# Designing a minibinder for a DUF3343 protein

The target is a DUF3343 domain-containing protein from Gammaproteobacteria, or possibly one domain of it.

Target sequence: MSQIKQKIMELVKMAHNYLFLFHEQYAVKKLQQQLQQDNFSAKIIDAPRKISSECELAISIYFSDDEIYKQYINDNVRAVYKIDSNHFDVLWKDEF

The site has a helical side, where the target's hydrophobic Ile4, Ile8, Leu11 and Val12 lie near Lys5, and a strand side carrying Lys43 and Tyr62. A 78-residue minibinder meets it with its second and third helices.

Starting binder: MSPAVRRLARQITSAARALRRVRRSAGPRALERFLPQMVGALIMAEDEGEIEEREEEEELIDVMEEILEDVEERFERR

Predicted complex (target, then binder):
């Protein structure tokens, strides 16, 4: 098995789903466009009811690096969750 | 090759070409930047149900490997 294939399989195992929630819905598309420009595949979804009692949009994206989500937190981001085996871990929340 | 694998392979190839044209870091380390992004696309496709079988996943991983090896070889010959 080549070193490239081994690295691919390792990254698959390390990948987790991250959800970004926003203060204002107009900001969802802005972050999606930034992520696309950075060559990430991001999807806009309805926020799961476990983490949102309102009808709001979220960005769903997979990262294999546990720190990279921090680069995408800005004034428009309300919260970031990590999904692990149907468990929603709060990674960051805007206190205000 | 399934239609889902073909579509993803085209998407990955397009992204690799775009990176080479736009970014100054198109050297041997381009692979390190693109690989997590390609893996992310694979997992998203699995999550959406477009890739359902182990054989489809393995085929796409093999295609990703072939595309990236070709890109790496071209950098080494510069």
């Amino acid at each position: 098995m080549s070193q490239i294939k081994q690295k691919i399989m390792e990254l698959v195992k390390m990948a987790h789903n991250y959800l970004f929630l926003f203060h204002e819905q107009y900001a969802v598309k802005k972050l999606q466009q930034q992520l696309q420009q950075d060559n990430f595949s991001a999807k806009i979804i309805d926020a799961p009811r476990k983490i949102s009692s309102e009808c709001e949009l979220a960005i769903s994206i997979y990262f294999s690096d546990d720190e990279i989500y921090k680069q995408y937190i800005n004034d428009n981001v309300r919260a970031v969750y990590k999904i692990d085996s149907n468990h929603f871990d709060v990674l960051w929340k805007d206190e205000f | 090759m399934s239609p889902a694998v073909r579509r993803l392979a085209r998407q990955i190839t397009s992204a690799a070409r775009a990176l080479r044209r736009v970014r100054r870091s198109a050297g041997p380390r381009a692979l390190e930047r693109f690989l997590p992004q390609m893996v992310g696309a694979l997992i998203m496709a699995e999550d959406e149900g477009e890739i359902e079988e182990r054989e489809e996943e393995e085929e796409l991983i093999d295609v990703m490997e072939e595309i990236l090896e070709d890109v790496e070889e071209r950098f080494e010959r510069r």

Every structure and binding effect here is computed, and none is measured. Each variant is compared with the template, the best design so far, and substitutions always refer to the binder.

## 1. Does F34Y+I61L compromise predicted binding?

Yes, severely. In the template, binder Ile61 packs against target Lys5 and Ile8, while Phe34 makes no lasting contact. The variant has no reliable binding pose. Leucine branches differently from isoleucine and may fit less well, though the hydroxyl added at position 34 could also be responsible.

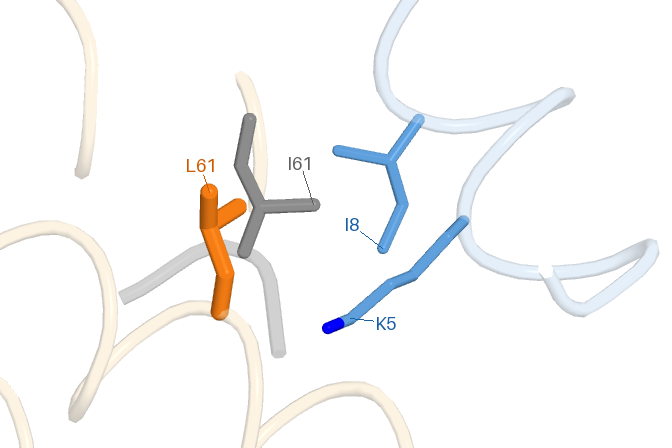
I61L beside target Lys5 and Ile8, with the old side chain gray, the new one orange and target residues blue. Only one of the repeated predictions is pictured each time, with dashes for its possible hydrogen bonds; some don't hold up in repeat predictions, and the text doesn't count them.

## 2. Up, down or flat: predicted binding after Q11N+V39L?

Sharply down. Binder Val39 rests on target Leu11 and Val12, whereas Gln11 has no steady partner. The variant cannot be placed with confidence, perhaps because the longer leucine crowds a spot that suits valine.

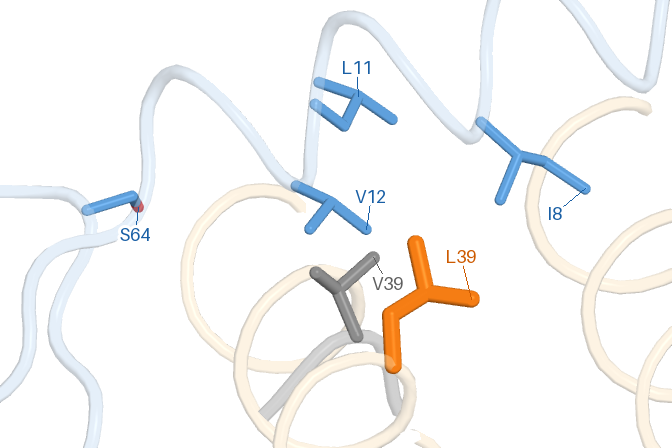
V39L with target Ile8, Leu11, Val12 and Ser64.

## 3. Is this binder improved by E32D+L68E?

It appears not; predicted binding worsens. Binder Leu68 covers target Ile4, and Glu32 only grazes target Lys7. The new pose is uncertain, but putting a charge against a hydrophobic side chain is a plausible cost.

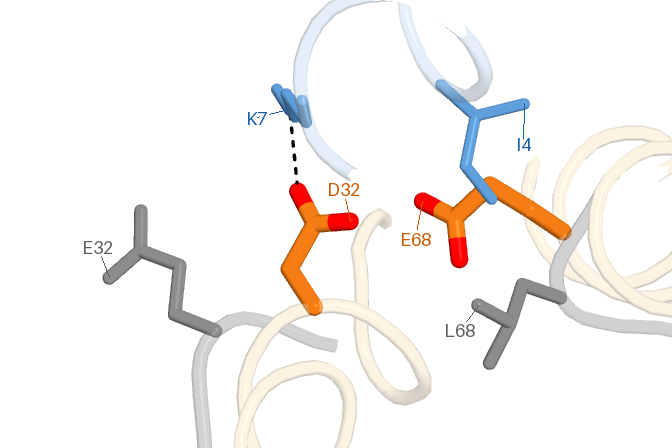
L68E and E32D near target Ile4 and Lys7.

## 4. Is V39Q+M44L predicted to strengthen or weaken binding?

Weaken it, by a lot. Both substitutions alter packing residues: binder Val39 on target Leu11 and Val12, and binder Met44 on target Lys43 and Tyr62. Glutamine brings a polar amide to a greasy patch, and leucine lacks methionine's flexible reach. Either could explain why no dependable pose emerges.

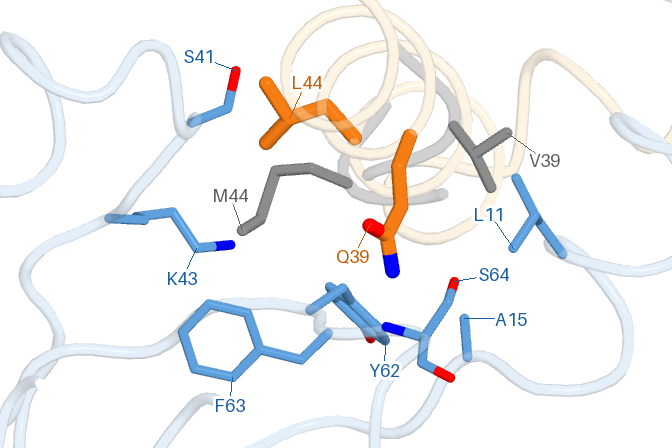
V39Q and M44L laid onto the template's pose, with target Leu11, Lys43 and Tyr62.

## 5. Does G40W+M44S compromise predicted binding?

Yes, heavily. Binder Gly40 just brushes target Tyr62, and tryptophan may need far more room than is available there. Serine, meanwhile, is probably too short to replace Met44's packing. The resulting pose is too uncertain to read contacts from.

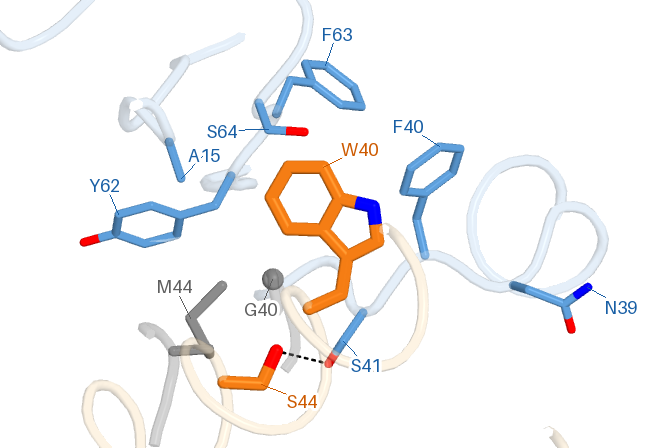
G40W and M44S near target Phe40, Ser41 and Tyr62.

## 6. Up, down or flat: predicted binding after R23L+M64I?

Far down, with no trustworthy pose. Binder Met64 lies against target Ile8, while Arg23 sits in a loop without a regular target contact. Isoleucine is still hydrophobic, but its shorter, branched shape may not reach as well. An effect on the loop cannot be excluded.

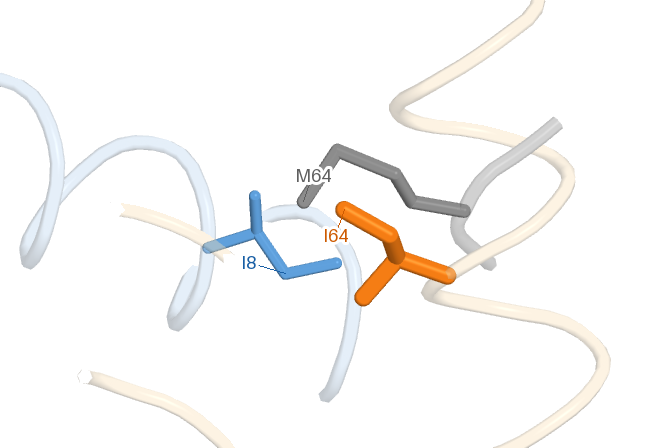
M64I beside target Ile8.

## 7. Is this binder improved by G40S+M44A?

Apparently not; predicted binding falls, and the pose is again unresolved. Serine adds only a little bulk at binder position 40, but alanine removes most of the side chain that lay on target Lys43 and Tyr62. Either change may matter.

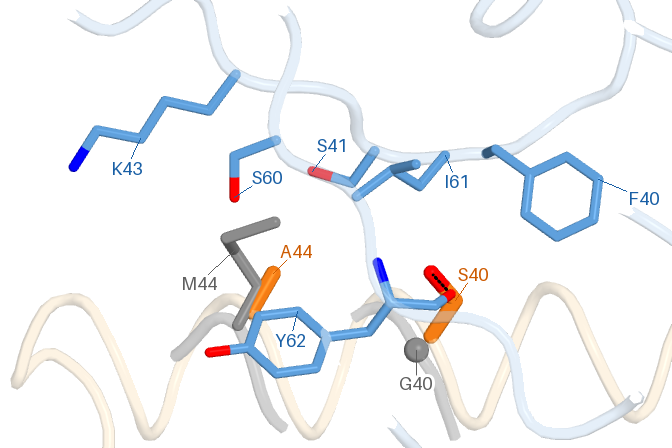
M44A and G40S near target Ser41, Lys43 and Tyr62.

## 8. Is V39I+E69K predicted to strengthen or weaken binding?

Weaken it. Isoleucine adds a methyl group where binder Val39 meets target Leu11 and Val12, and lysine reverses the charge of binder Glu69, which only skims target Ile4. No convincing pose remains. Even this small enlargement at position 39 may be unwelcome.

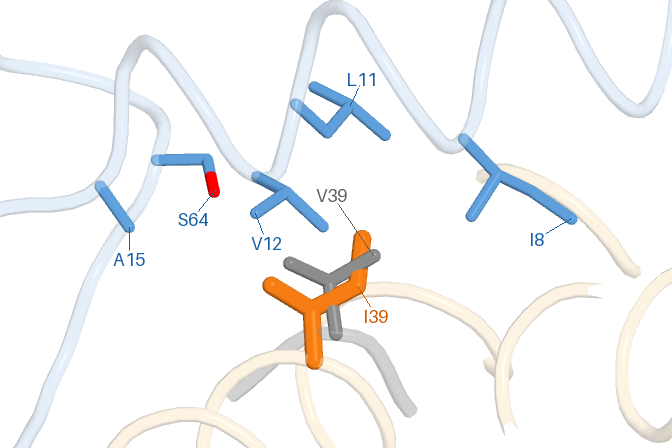
V39I with target Ile8, Leu11, Val12 and Ala15.

## 9. Does Q11N+E69M compromise predicted binding?

No, it roughly matches the template, which stays in place. Binder position 11 still lacks a steady partner, and Met69 skims target Ile4 just as glutamate did. Since Q11N is tolerated here, V39L becomes the likelier cause of variant 2's decline.

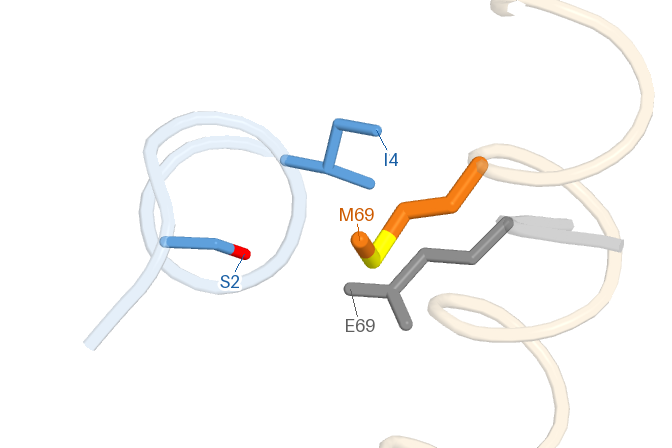
E69M near target Ser2 and Ile4.

## 10. Up, down or flat: predicted binding after G40Y+R54W?

Steeply down. Binder Arg54 has no lasting target contact, so suspicion falls on the ring replacing Gly40 beside target Tyr62. It may hold the binder's second helix off the surface, although without a reliable pose that remains a guess.

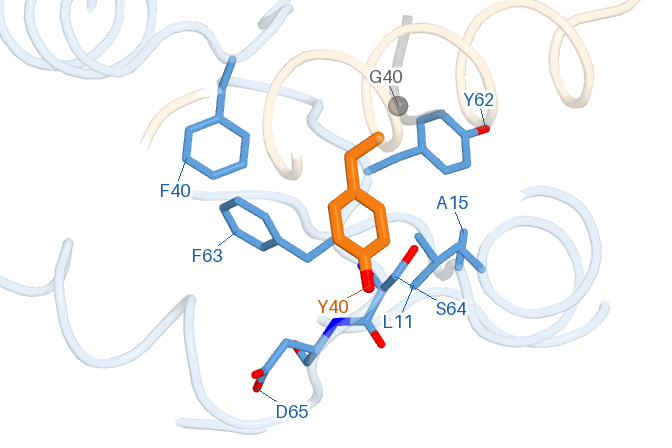
G40Y laid onto the template's pose, with target Phe40, Tyr62 and Ser64.

## 11. Is this binder improved by P36H+E48D?

It appears so, and the predicted gain is large. Binder Pro36 packed on target Leu11; histidine reaches the target loop at Ser64 and Asp65, whose polar side chains suit its ring. Binder Asp48 keeps glutamate's packing and salt bridge with target Lys43.

Elsewhere, binder Arg33 gains a salt bridge to target Asp38 and packs on target Phe40, while binder Met44 picks up target Ile61. Histidine's reach is an attractive explanation, but neither substitution is tested alone. This variant becomes the template.

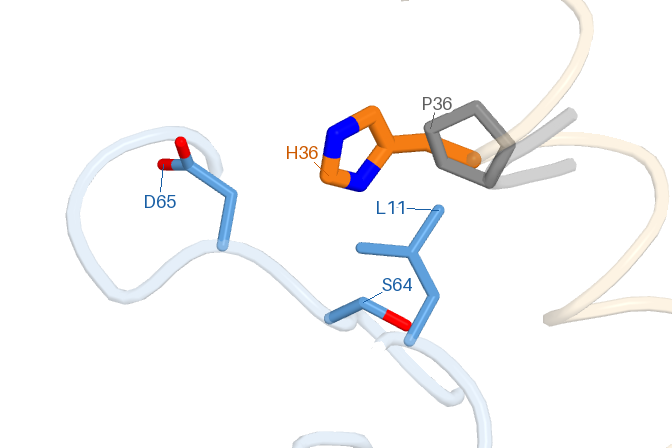
P36H with target Leu11, Ser64 and Asp65.

## 12. Is G40F+D48Q predicted to strengthen or weaken binding?

Weaken it greatly, leaving no credible pose. Another aromatic ring replaces binder Gly40 next to target Tyr62, and neutral glutamine cannot keep Asp48's salt bridge to target Lys43. Crowding and lost charge pairing could both contribute.

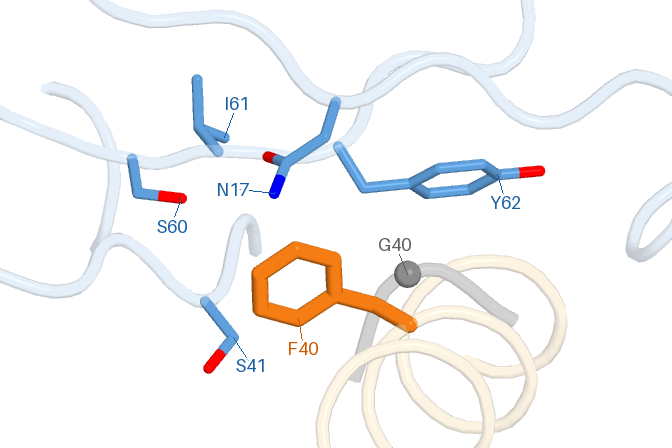
G40F near target Ser41, Ile61 and Tyr62.

## 13. Does V39A+L68R compromise predicted binding?

Yes, badly. Alanine trims the binder's contact surface for target Leu11 and Val12, while arginine puts a charge where binder Leu68 covered target Ile4 and Ile8. The pose is undetermined, but both changes probably erode hydrophobic packing.

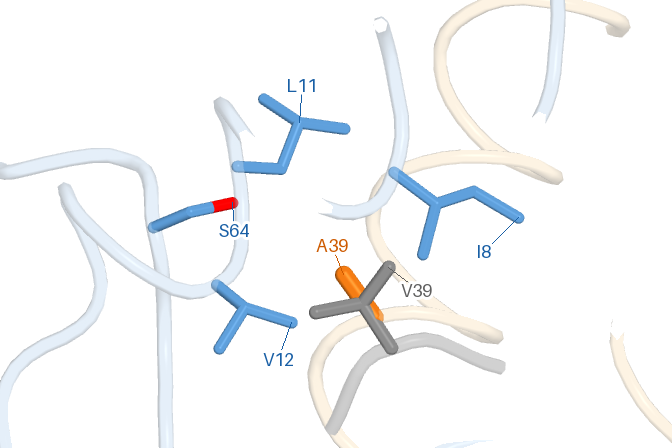
V39A with target Ile8, Leu11 and Val12.

## 14. Up, down or flat: predicted binding after M44F+D47A?

Well down. Binder Phe44 keeps methionine's contacts with target Lys43, Ile61 and Tyr62 and adds Ser41. However, binder Asp47 had a salt bridge to target Lys43 and both packed on and hydrogen-bonded to Tyr62; alanine merely grazes that tyrosine. Binder Asp48 also stops packing on Lys43. The lost polar interactions seem to outweigh any added packing, though phenylalanine may itself fit poorly.

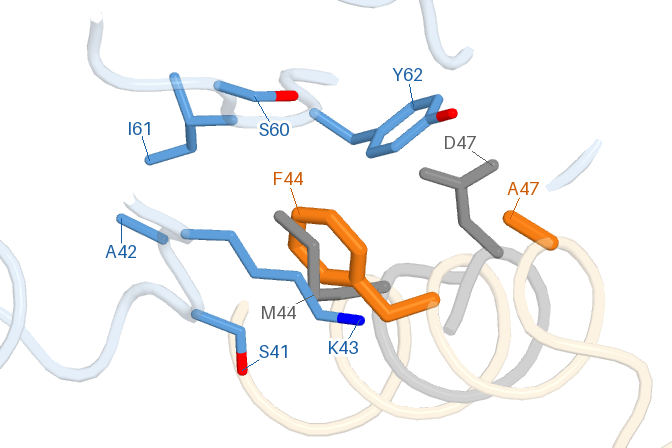
M44F and D47A with target Ser41, Lys43, Ile61 and Tyr62.

## 15. Is this binder improved by G27A+E52T?

It appears so; predicted binding rises, and both substitutions carry forward. The contacts do not explain why. Neither position touches the target steadily before or after, and binder Asp48, Leu68 and Glu69 actually lose packing on target Lys43, Ile8 and Ile4, respectively. Alanine favors helices more than glycine does, so it may steady the second helix.

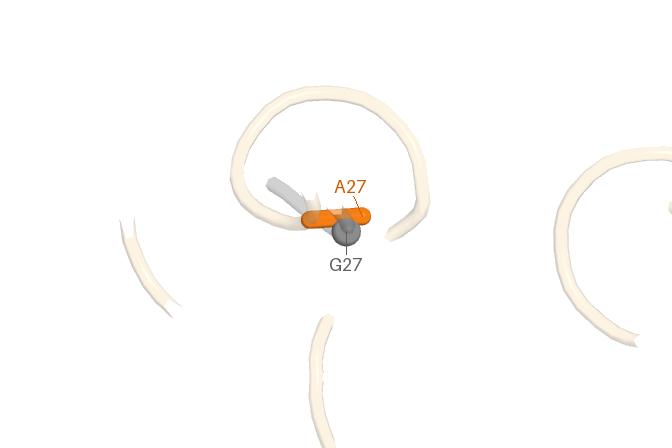
G27A, with no target residue close enough to be drawn.

## 16. Is I43V+E55S predicted to strengthen or weaken binding?

Strengthen it. Binder Val43 retains isoleucine's packing on target Val12 and Tyr62 and adds Ala15, while position 55 makes no steady contact in either form. The smaller side chain may let the helix settle more snugly, though Ser55 could help indirectly. The gain comes despite binder His36 losing contact with target Leu11 and binder Asp47 losing its salt bridge to target Lys43. Both substitutions are kept.

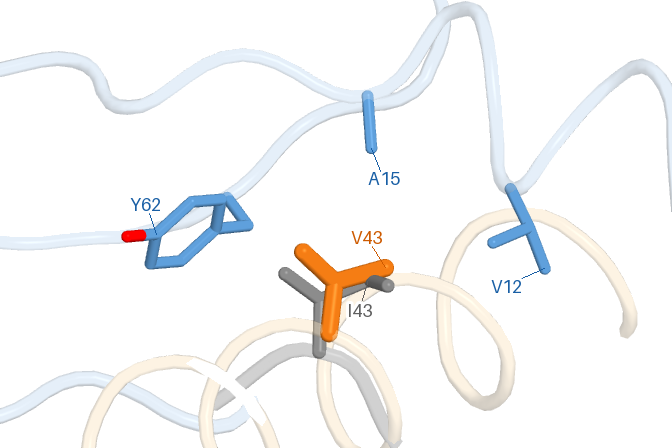
I43V with target Val12, Ala15 and Tyr62.

## What does this target want from a binder?

Variant 16 is the best design overall, carrying G27A+P36H+I43V+E48D+E52T+E55S. It has a confidently modelled interface and far better predicted binding than the starting design.

Final binder: MSPAVRRLARQITSAARALRRVRRSAAPRALERFLHQMVGALVMAEDDGEITERSEEEELIDVMEEILEDVEERFERR

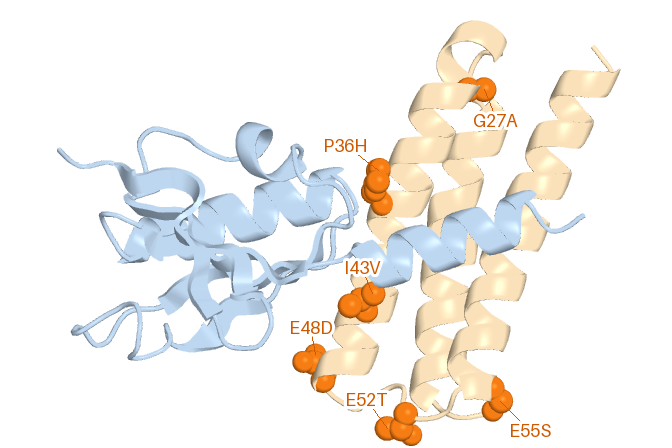
The final complex, with the target pale blue, the binder pale orange and side chains that differ from the start as orange spheres.

Because the substitutions come in pairs, lessons about single positions are inferences. The predictions favor closely fitted hydrophobic side chains over the target's Ile4, Ile8, Leu11 and Val12, supplied by binder Leu35, Val39, Val43, Ile61, Met64 and Leu68. Position 39 looks especially particular: larger, smaller and polar replacements all appear in poorer variants. Beside target Tyr62, the predictions favor glycine at binder position 40 and flexible methionine at 44.

Polar partners surround that core. In the final model, binder His36 hydrogen-bonds to target Ser64, Gln37 to the backbone of target Asp38, Gln11 to target Ser41, Asp47 to target Tyr62 and Glu65 to target Ser2. Acids suit the target's lysines, with binder Asp48 pairing with Lys43, and binder Glu58 and Asp62 with Lys5.

On the binder, the predictions argue against bulk at position 40, charge at 68, losing the acids at 47 and 48, and assuming that one hydrophobic side chain can stand in for another.